Designing an antibody against a Shewanella algae iron chaperone

The target, an iron chaperone from Shewanella algae, possibly one domain of it: MSNSDLKSSEVDDYISAQSADVRKVLEELRSVIWKSAPYICELMNYNIPAFALVEGGKREKQIMIAGYKKHVGFYPHPDVIEEFKNSYRASNTQKVLFNFL

The starting antibody Fv, with heavy (HC) and light (LC) chains each numbered sequentially: VH: QVQLQQSGSEMARPGASVKLPCKASGDDFTRYTIHWVKQRHGHGPEWIGNIFPGTGSTNYAEKFKNKVTLTVDRSSRTVYMHLSRLTSEDSAVYYCTRKNFQLGFDYWGQGTSLTVSS VL: DILMTQTPLSLPVSLGDQASISCRSSQNLLNPEDHDILEWYLQRPGQSPKLLIYKASNRASGVPDRFSGSGSGTDFTLKISRVEAEDLGIYYCFQSLQPPYTFGGGTKLEIK

Predicted starting complex, target first:
């Protein structure tokens, strides 16, 4: 029901295990992803953080992120990218996330 | 000290429903997903699905989606697996287990033996 | 769904023997971090499964160093350098890369 109820402590723990700089970027990405769509649910997929854009959404409805020593990985599925392109003029949040692509 | 407590044995009639508990102790109950595994005698284990007790969010293997419902009671630190429309194919040992995202299934309940017979 | 195939189904040994168990997945288990999301479990008679190996090659806490995991991608091996009586039981490989998570069919390690 509440968006805060759809956050995962596994995603919290994953991000907390990263270096300070990577953690900061991952939390910023997490915030932008949460603002990009009317529904977000956090889970682990491929053993990294994933964000489903629909309830029960599988990989084709997900964005995934990962932390590395000195950079982050950002892995939206191509179908998610097309959805955001089609709604490019919808909101500032979607525009910011599209620019990460 | 992490423990997952399950009932030892459950009996049911075909067509009935059953509710199997998995009670967590000694841990932050809301931080880890709880997974369920079915093991029929003479068969390998099957992953049923999971629940995240912090959010109540669930995930199911397709073959169990219309058989199983997972719920959580946070106040009692208990996850429940509801099995409906029981048949003899549902007779099995059911394990609950905790997933540590860095490791795997690091703590297991002792298993509940469910027998479905007329 | 990712299919996990174990061989052999049964592995009779004498105590002190080396044992080797194979697991093959129908899809590559390497995640974006370049970790193989493959685990090994031992189920002793009458007991719950116990985690032995995670991420293909890392021993879980308290697991003796006679257990080693190797392999990558789709082909994985569990080796026991000197089998002891407590090692008898059924070994399962398991992928937790993508739901539905799946086990191998098992390998029963037993006395000749």
């Amino acid at each position: 029901m509440s968006n805060s109820d759809l956050k995962s402590s596994e995603v919290d723990d994953y991000i907390s295990a990263q270096s300070a700089d990577v953690r900061k970027v991952l939390e910023e990405l997490r915030s932008v992803i949460w603002k990009s769509a009317p529904y977000i649910c956090e889970l682990m997929n491929y053993n990294i953080p994933a964000f489903a854009l629909v309830e029960g959404g599988k990989r084709e409805k997900q964005i995934m992120i990962a932390g590395y020593k000195k950079h982050v990985g950002f892995y939206p599925h191509p179908d998610v990218i097309e959805e955001f392109k089609n709604s490019y003029r919808a909101s500032n949040t979607q525009k910011v996330l599209f620019n990460f692509l | 000290q992490v423990q997952l407590q399950q009932s030892g044995s459950e009996m049911a009639r075909p067509g009935a429903s059953v509710k199997l508990p998995c009670k967590a102790s000694g841990d932050d109950f809301t931080r880890y997903t709880i997974h369920w595994v079915k093991q029929r005698h003479g068969h390998g284990p099957e992953w049923i699905g999971n629940i995240f007790p912090g959010t109540g969010s669930t995930n199911y293997a397709e073959k169990f989606k219309n058989k199983v419902t997972l719920t959580v009671d946070r106040s009692s630190r208990t996850v429940y697996m509801h099995l409906s429309r029981l048949t003899s194919e549902d007779s099995a040992v059911y394990y609950c287990t905790r997933k540590n995202f860095q490791l795997g299934f690091d703590y297991w309940g002792q298993g509940t033996s469910l027998t479905v017979s007329s | 769904d990712i299919l996990m195939t174990q061989t052999p189904l049964s592995l009779p040994v004498s105590l002190g023997d080396q044992a080797s168990i194979s697991c093959r997945s129908s899809q590559n288990l390497l995640n974006p971090e370049d970790h193989d999301i493959l685990e090994w479990y031992l189920q002793r008679p009458g007991q719950s499964p116990k985690l032995l190996i995670y991420k293909a090659s890392n021993r879980a806490s308290g697991v003796p160093d006679r257990f080693s995991g190797s392999g990558s991608g789709t082909d994985f091996t569990l080796k026991i350098s000197r089998v002891e009586a407590e090692d008898l039981g059924i070994y399962y490989c398991f992928q937790s890369l993508q739901p539905p998570y799946t086990f191998g069919g098992g390998t029963k390690l037993e006395i000749k």

Every structure and every effect on binding described here is a computer prediction, not a measurement.

The first design makes the swap LC L97Y in CDR-L3. Leu97 rests against Tyr46 in a target loop, and their backbones share a hydrogen bond. Predicted affinity is lower, so the starting antibody remains the current lead. Tyrosine keeps both interactions, and the contacts do not explain the loss.

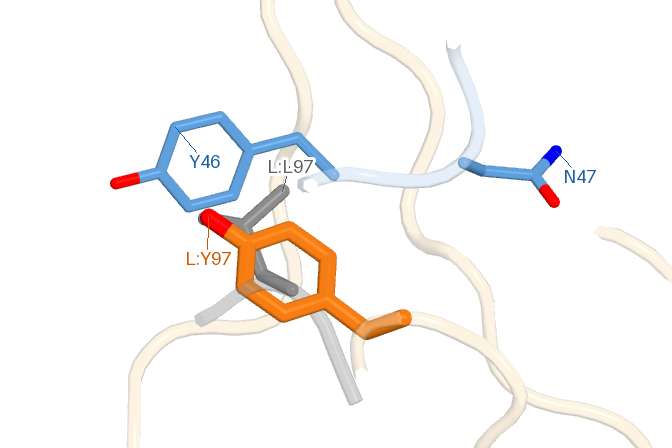
LC L97Y beside target Tyr46 and Asn47, with the old side chain gray, the new one orange and target residues blue. Here and below, any dashes link polar atoms that lie close in one sampled model; the discussion ignores those that don't recur across predictions.

Next comes LC N31S in CDR-L1, where Asn31 lies against target Tyr46 and hydrogen-bonds to its backbone. This design has lower predicted affinity. Serine only grazes Tyr46, the pose shifts, and HC Thr30 loses its backbone hydrogen bond to target Ser9. Serine is probably too short to bond where asparagine does.

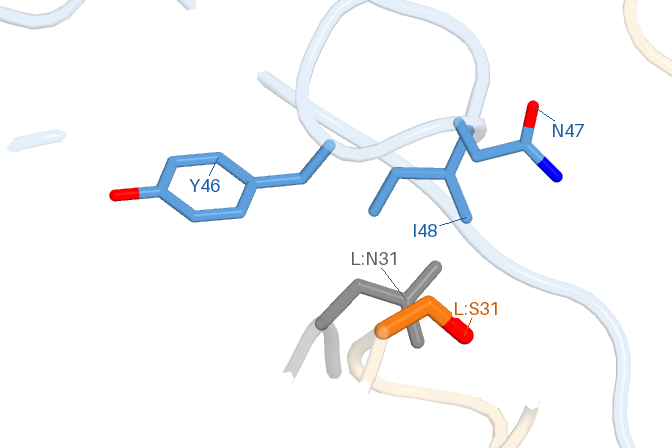
LC N31S with target Tyr46, Asn47 and Ile48.

In CDR-H2, HC F52R replaces a ring that sits against target Ser8 and Ser9. Predicted affinity is higher, and this becomes the current lead. Arg52 contacts Leu43 on a target strand, although HC Thr30 loses its bond to Ser9. A long, flexible hydrogen-bond donor may suit this fairly polar area better than a rigid ring.

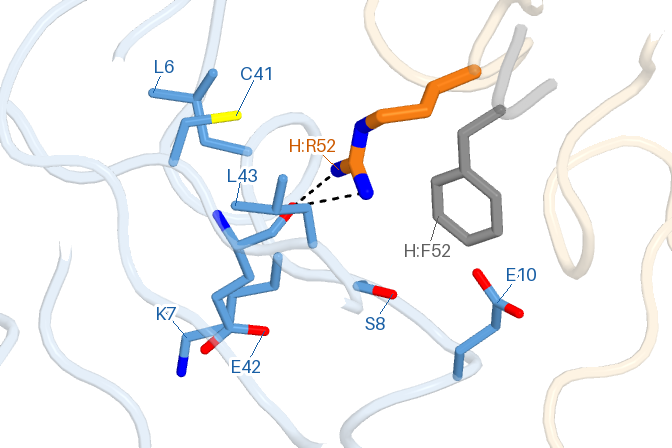
HC F52R among target Lys7, Ser8, Glu42 and Leu43.

LC N31S is now tested with HC Arg52 in place, again removing the asparagine bonded to the backbone of target Tyr46. Predicted affinity falls far lower. Serine once more makes only faint contact, and two losses on different backgrounds suggest that the hydrogen bond is an important anchor.

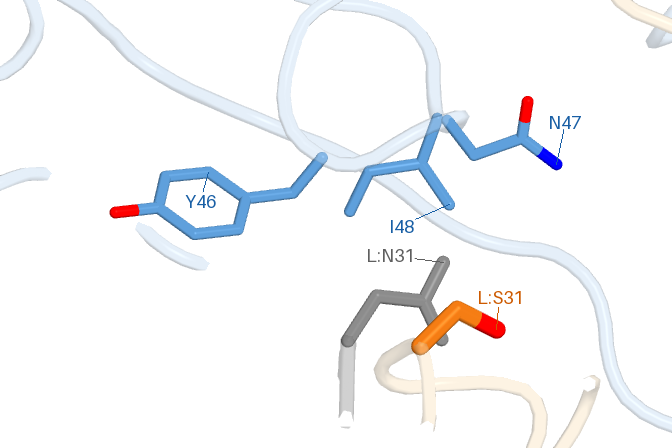
LC N31S near target Tyr46, Asn47 and Ile48.

HC Arg31, in CDR-H1, touches Ser9 and forms a salt bridge with Asp13 on a target helix. With HC R31Y, predicted affinity is lower. Tyrosine retains the Ser9 contact but has no positive charge to pair with Asp13, which likely matters on such an acidic helix.

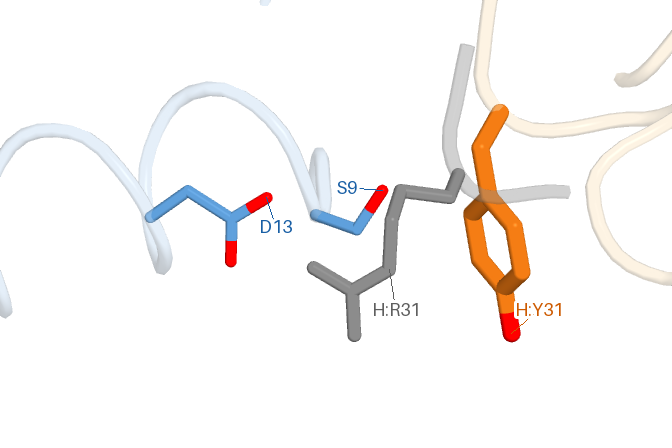
HC R31Y with target Ser9 and Asp13.

The swap LC I37S changes a CDR-L1 isoleucine that leans on target Asn47. The design comes out far lower in predicted affinity. No reliable pose emerges, so its contacts cannot be read. Isoleucine may provide a fit against Asn47, or support for its own loop, that a small polar residue cannot.

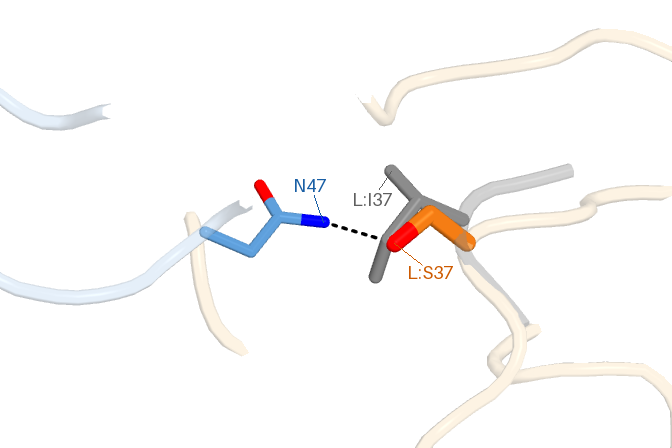
LC I37S beside target Asn47.

In CDR-H3, HC K99N replaces a lysine that only brushes target Glu10 and Asn47. Predicted affinity ends up lower. Asparagine still brushes Glu10, and such faint contacts offer no clear explanation.

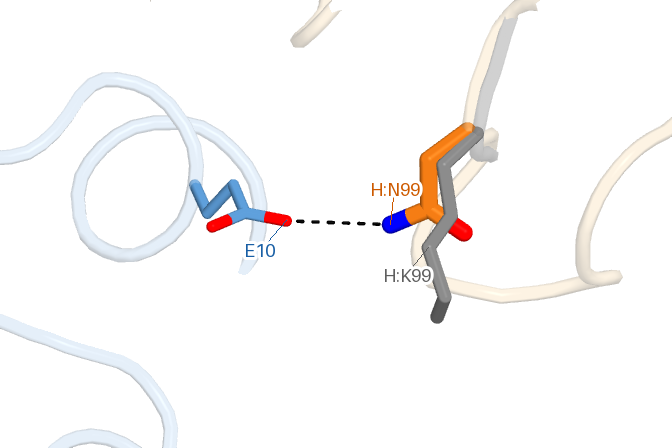
HC K99N near target Glu10, with the old binder overlaid on the new pose.

HC F101L alters a well-connected CDR-H3 residue: Phe101 contacts target Glu10, Asp13, Tyr14 and Met44, and makes a backbone hydrogen bond to Asn47. The result is lower predicted affinity. Leucine keeps Glu10, Tyr14 and Met44 but loses Asp13 and the hydrogen bond. The broader ring probably spans this site better in the current lead.

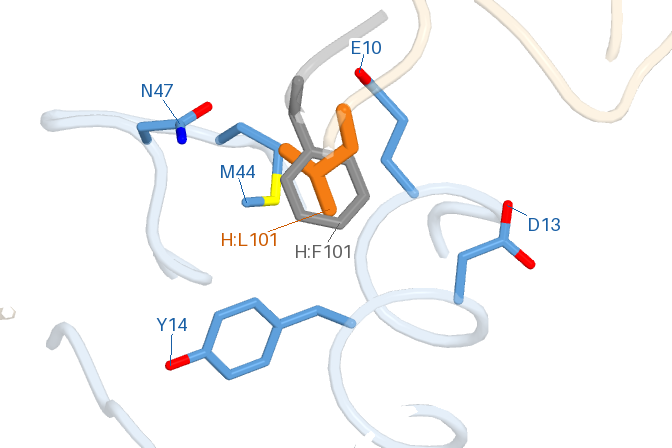
HC F101L among target Glu10, Asp13, Tyr14, Met44 and Asn47.

By now HC Thr30, in CDR-H1, scarcely reaches target Ser9. HC T30V leaves predicted affinity about unchanged and is not kept. Valine has no consistent target contact, while HC Arg52 gains a hydrogen bond to target Ser8. The threonine hydroxyl seems to contribute little at this stage.

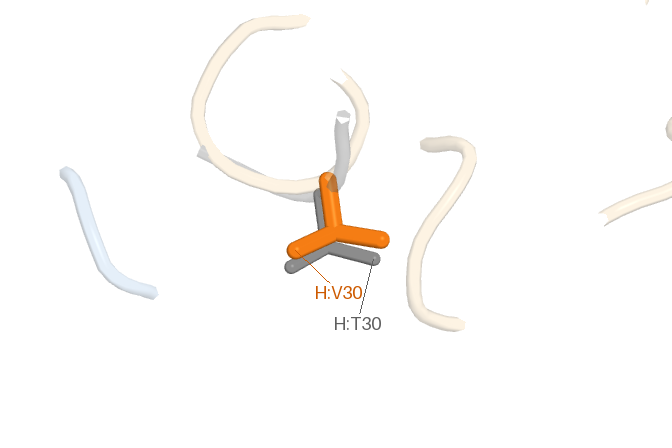
HC T30V, with no target residue close enough to be drawn.

Back in CDR-H2, HC T55I replaces a threonine lying against target Leu6. Predicted affinity is higher, and the swap joins F52R in the current lead. Isoleucine contacts both Asp5 and Leu6, and HC Thr33 gains a hydrogen bond to target Glu10. The larger nonpolar side chain may cover this short helix better or help seat neighbouring loops.

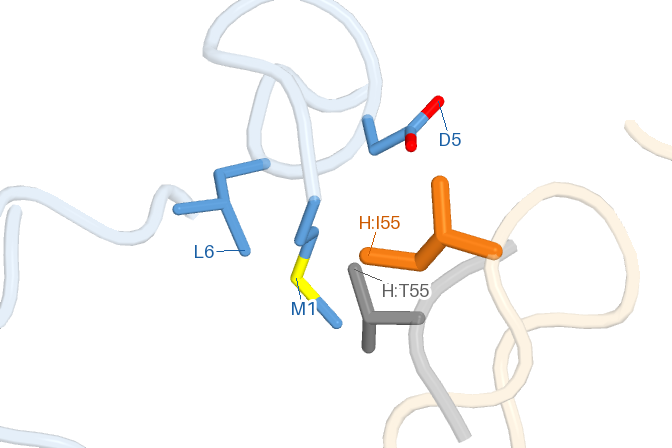
HC T55I with target Met1, Asp5 and Leu6.

HC K99P puts proline in place of the lysine, which still makes only marginal contact with target Glu10. Predicted affinity is lower. Proline is just as marginal there, though HC Gln102 gains contact with target Tyr14. Proline restricts the backbone, and the resulting loop shape may not suit this version of the interface.

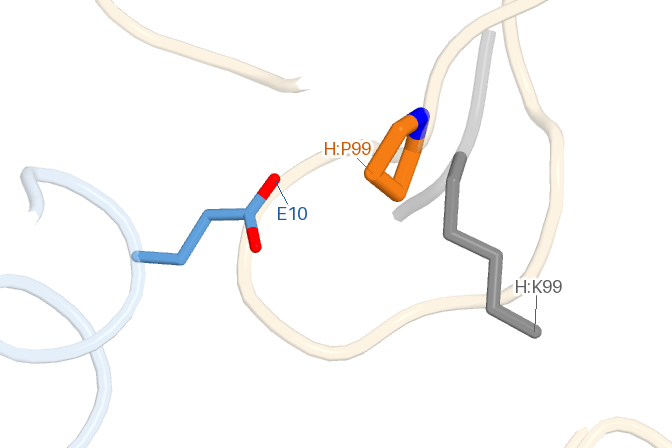
HC K99P beside target Glu10.

With LC I37F, an aromatic ring replaces the isoleucine against target Asn47. Far lower affinity is predicted. The ring still touches Asn47, but the hydrogen bonds from HC Phe101 to Asn47 and from LC Asn31 to Tyr46 disappear, as does LC Pro32's contact with target Ile48. New HC hydrogen bonds to target Asp5, Ser9 and Asp13 do not compensate. Since both serine and phenylalanine fare badly, this position appears to need isoleucine's size and shape.

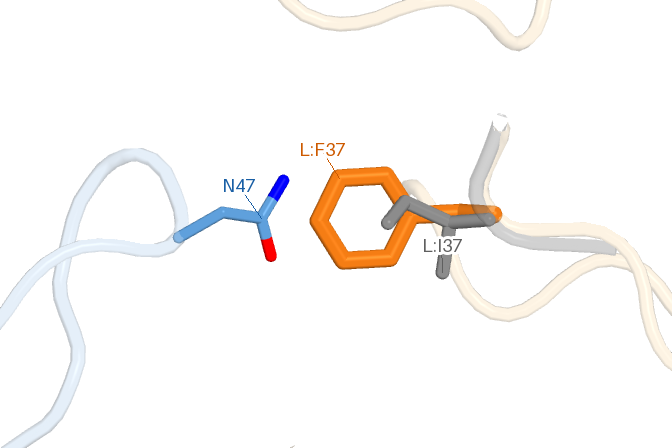
LC I37F at target Asn47, with the old binder overlaid on the new pose.

LC E33G removes a CDR-L1 side chain that hydrogen-bonds to target Tyr14 and touches both Tyr14 and Ile48. Predicted affinity is higher, making this the current lead. The Gly33 backbone bonds to target Tyr68, a role LC Pro32 gives up. LC Asp34 now meets Tyr68, and HC Gln102 meets target Asp13. Glycine may let the loop settle against Tyr68, and it also removes a negative charge near the acidic helix.

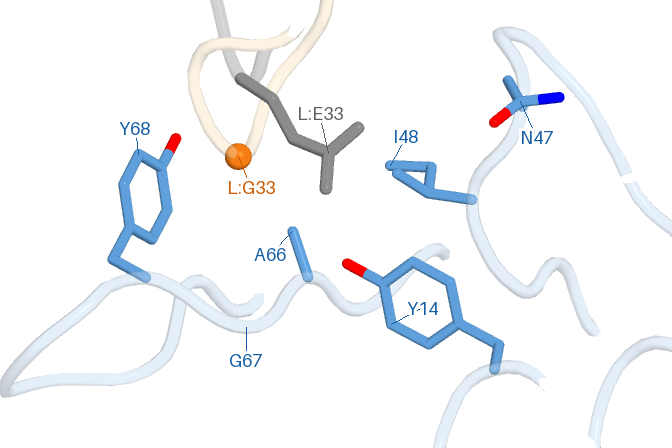
LC E33G with target Tyr14, Ile48 and Tyr68.

HC K99P returns, now alongside LC Gly33, with the lysine still at the fringe of target Glu10. This time predicted affinity is higher, and proline enters the current lead. Pro99 sits firmly against Glu10. HC Arg31 gains contact with target Lys7 and a backbone hydrogen bond with Ser9, and HC Tyr32 reaches Asp13. Meanwhile HC Ile55 loses target Leu6, and HC Phe101 loses Glu10 and Met44. Only LC E33G separates the two proline designs, so it may permit a fit that the stiffer loop could not reach before. A swap's value can depend on the other chain.

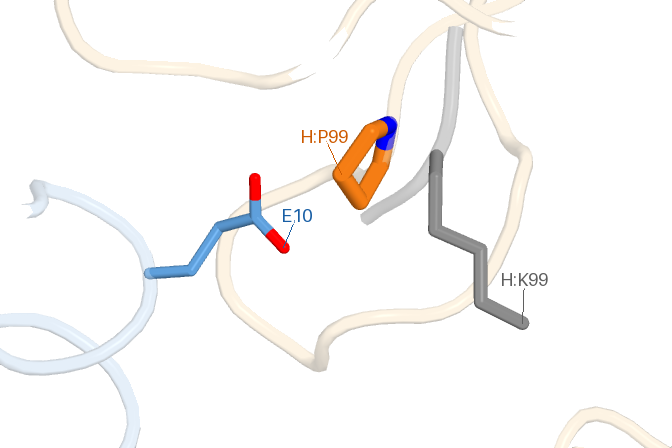
HC K99P next to target Glu10.

In CDR-H1, HC Y32N replaces a tyrosine that lies along target Ser9, Glu10 and Asp13 and hydrogen-bonds to Asp13. Predicted affinity drops lower. Asparagine merely skims Ser9 and Glu10. HC Thr33 also loses its backbone bond to Glu10, and HC Leu103 its contact with target Tyr14. The long ring likely helps hold the helix against both HC loops.

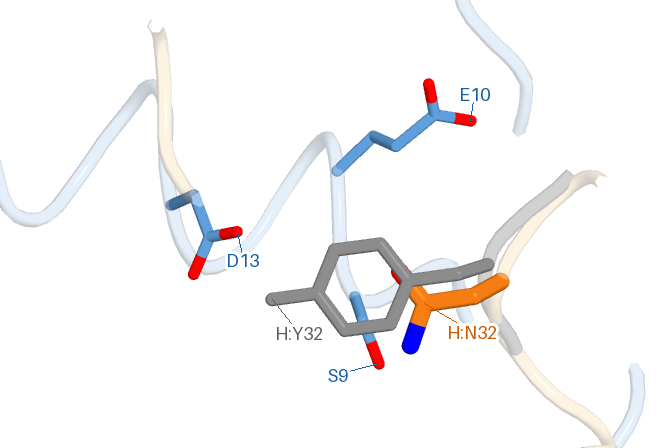
HC Y32N with target Ser9, Glu10 and Asp13.

LC S96T adds a methyl group to a CDR-L3 serine that hardly contacts target Asn47. Predicted affinity stays about the same, and the current lead stands. Threonine remains equally peripheral, so the extra group probably has little to engage.

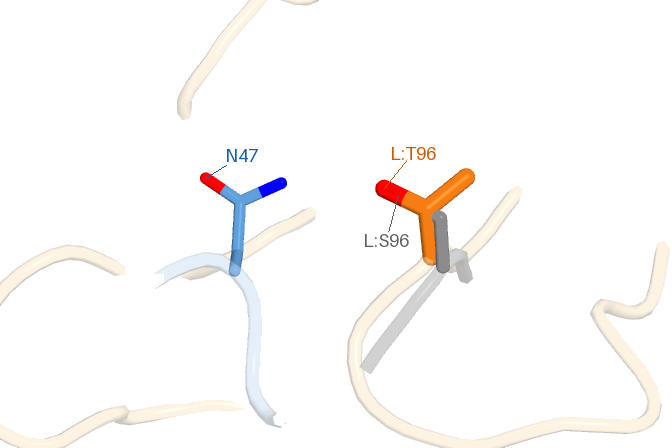
LC S96T near target Asn47.

The best design overall carries HC F52R/T55I/K99P and LC E33G, and its predicted affinity is far higher than that of the starting antibody. Its sequences are: VH: QVQLQQSGSEMARPGASVKLPCKASGDDFTRYTIHWVKQRHGHGPEWIGNIRPGIGSTNYAEKFKNKVTLTVDRSSRTVYMHLSRLTSEDSAVYYCTRPNFQLGFDYWGQGTSLTVSS VL: DILMTQTPLSLPVSLGDQASISCRSSQNLLNPGDHDILEWYLQRPGQSPKLLIYKASNRASGVPDRFSGSGSGTDFTLKISRVEAEDLGIYYCFQSLQPPYTFGGGTKLEIK

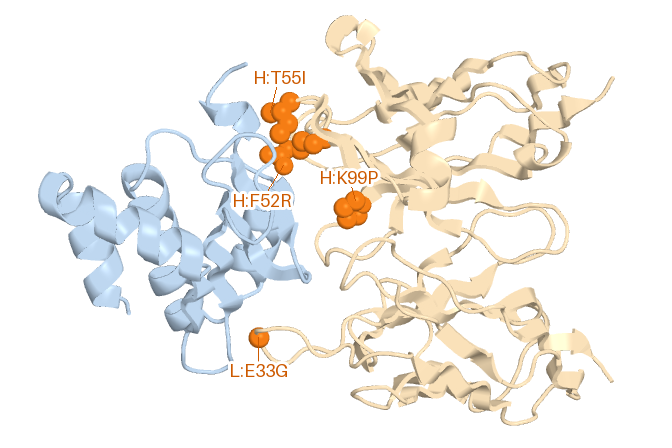
The final complex, with the target pale blue, the binder pale orange and the side chains that differ from the start as orange spheres.

Along the target's acidic N-terminal region, the predictions favor positive charge and hydrogen-bond donors. In the confidently modelled final complex, HC Arg31 forms a salt bridge with target Asp12, and HC framework Arg74 forms one with Asp5. HC Arg52 bonds to the backbones of target Asp5, Leu6, Lys7 and Glu42. HC Tyr32 supplies a long ring that bonds to Asp13, HC Thr33 bonds to Glu10, and nonpolar HC Ile55 covers Met1 and Asp5. HC Pro99 fits against Glu10 but is favored only with LC Gly33. Phenylalanine was preferred to leucine at HC 101 earlier on, though it is not among the final contacts.

Around target Tyr46, Asn47 and Tyr68, the predictions favor a precise fit: LC Asn31 to bond to the Tyr46 backbone, LC Leu97 against Tyr46, LC Ile37 against Asn47, and glycine at LC 33 to bring the backbone to Tyr68. They disfavor shortening LC Asn31 or HC Tyr32, replacing HC Arg31 with neutral tyrosine, enlarging LC Leu97 to tyrosine, and making LC Ile37 either much smaller or much bulkier.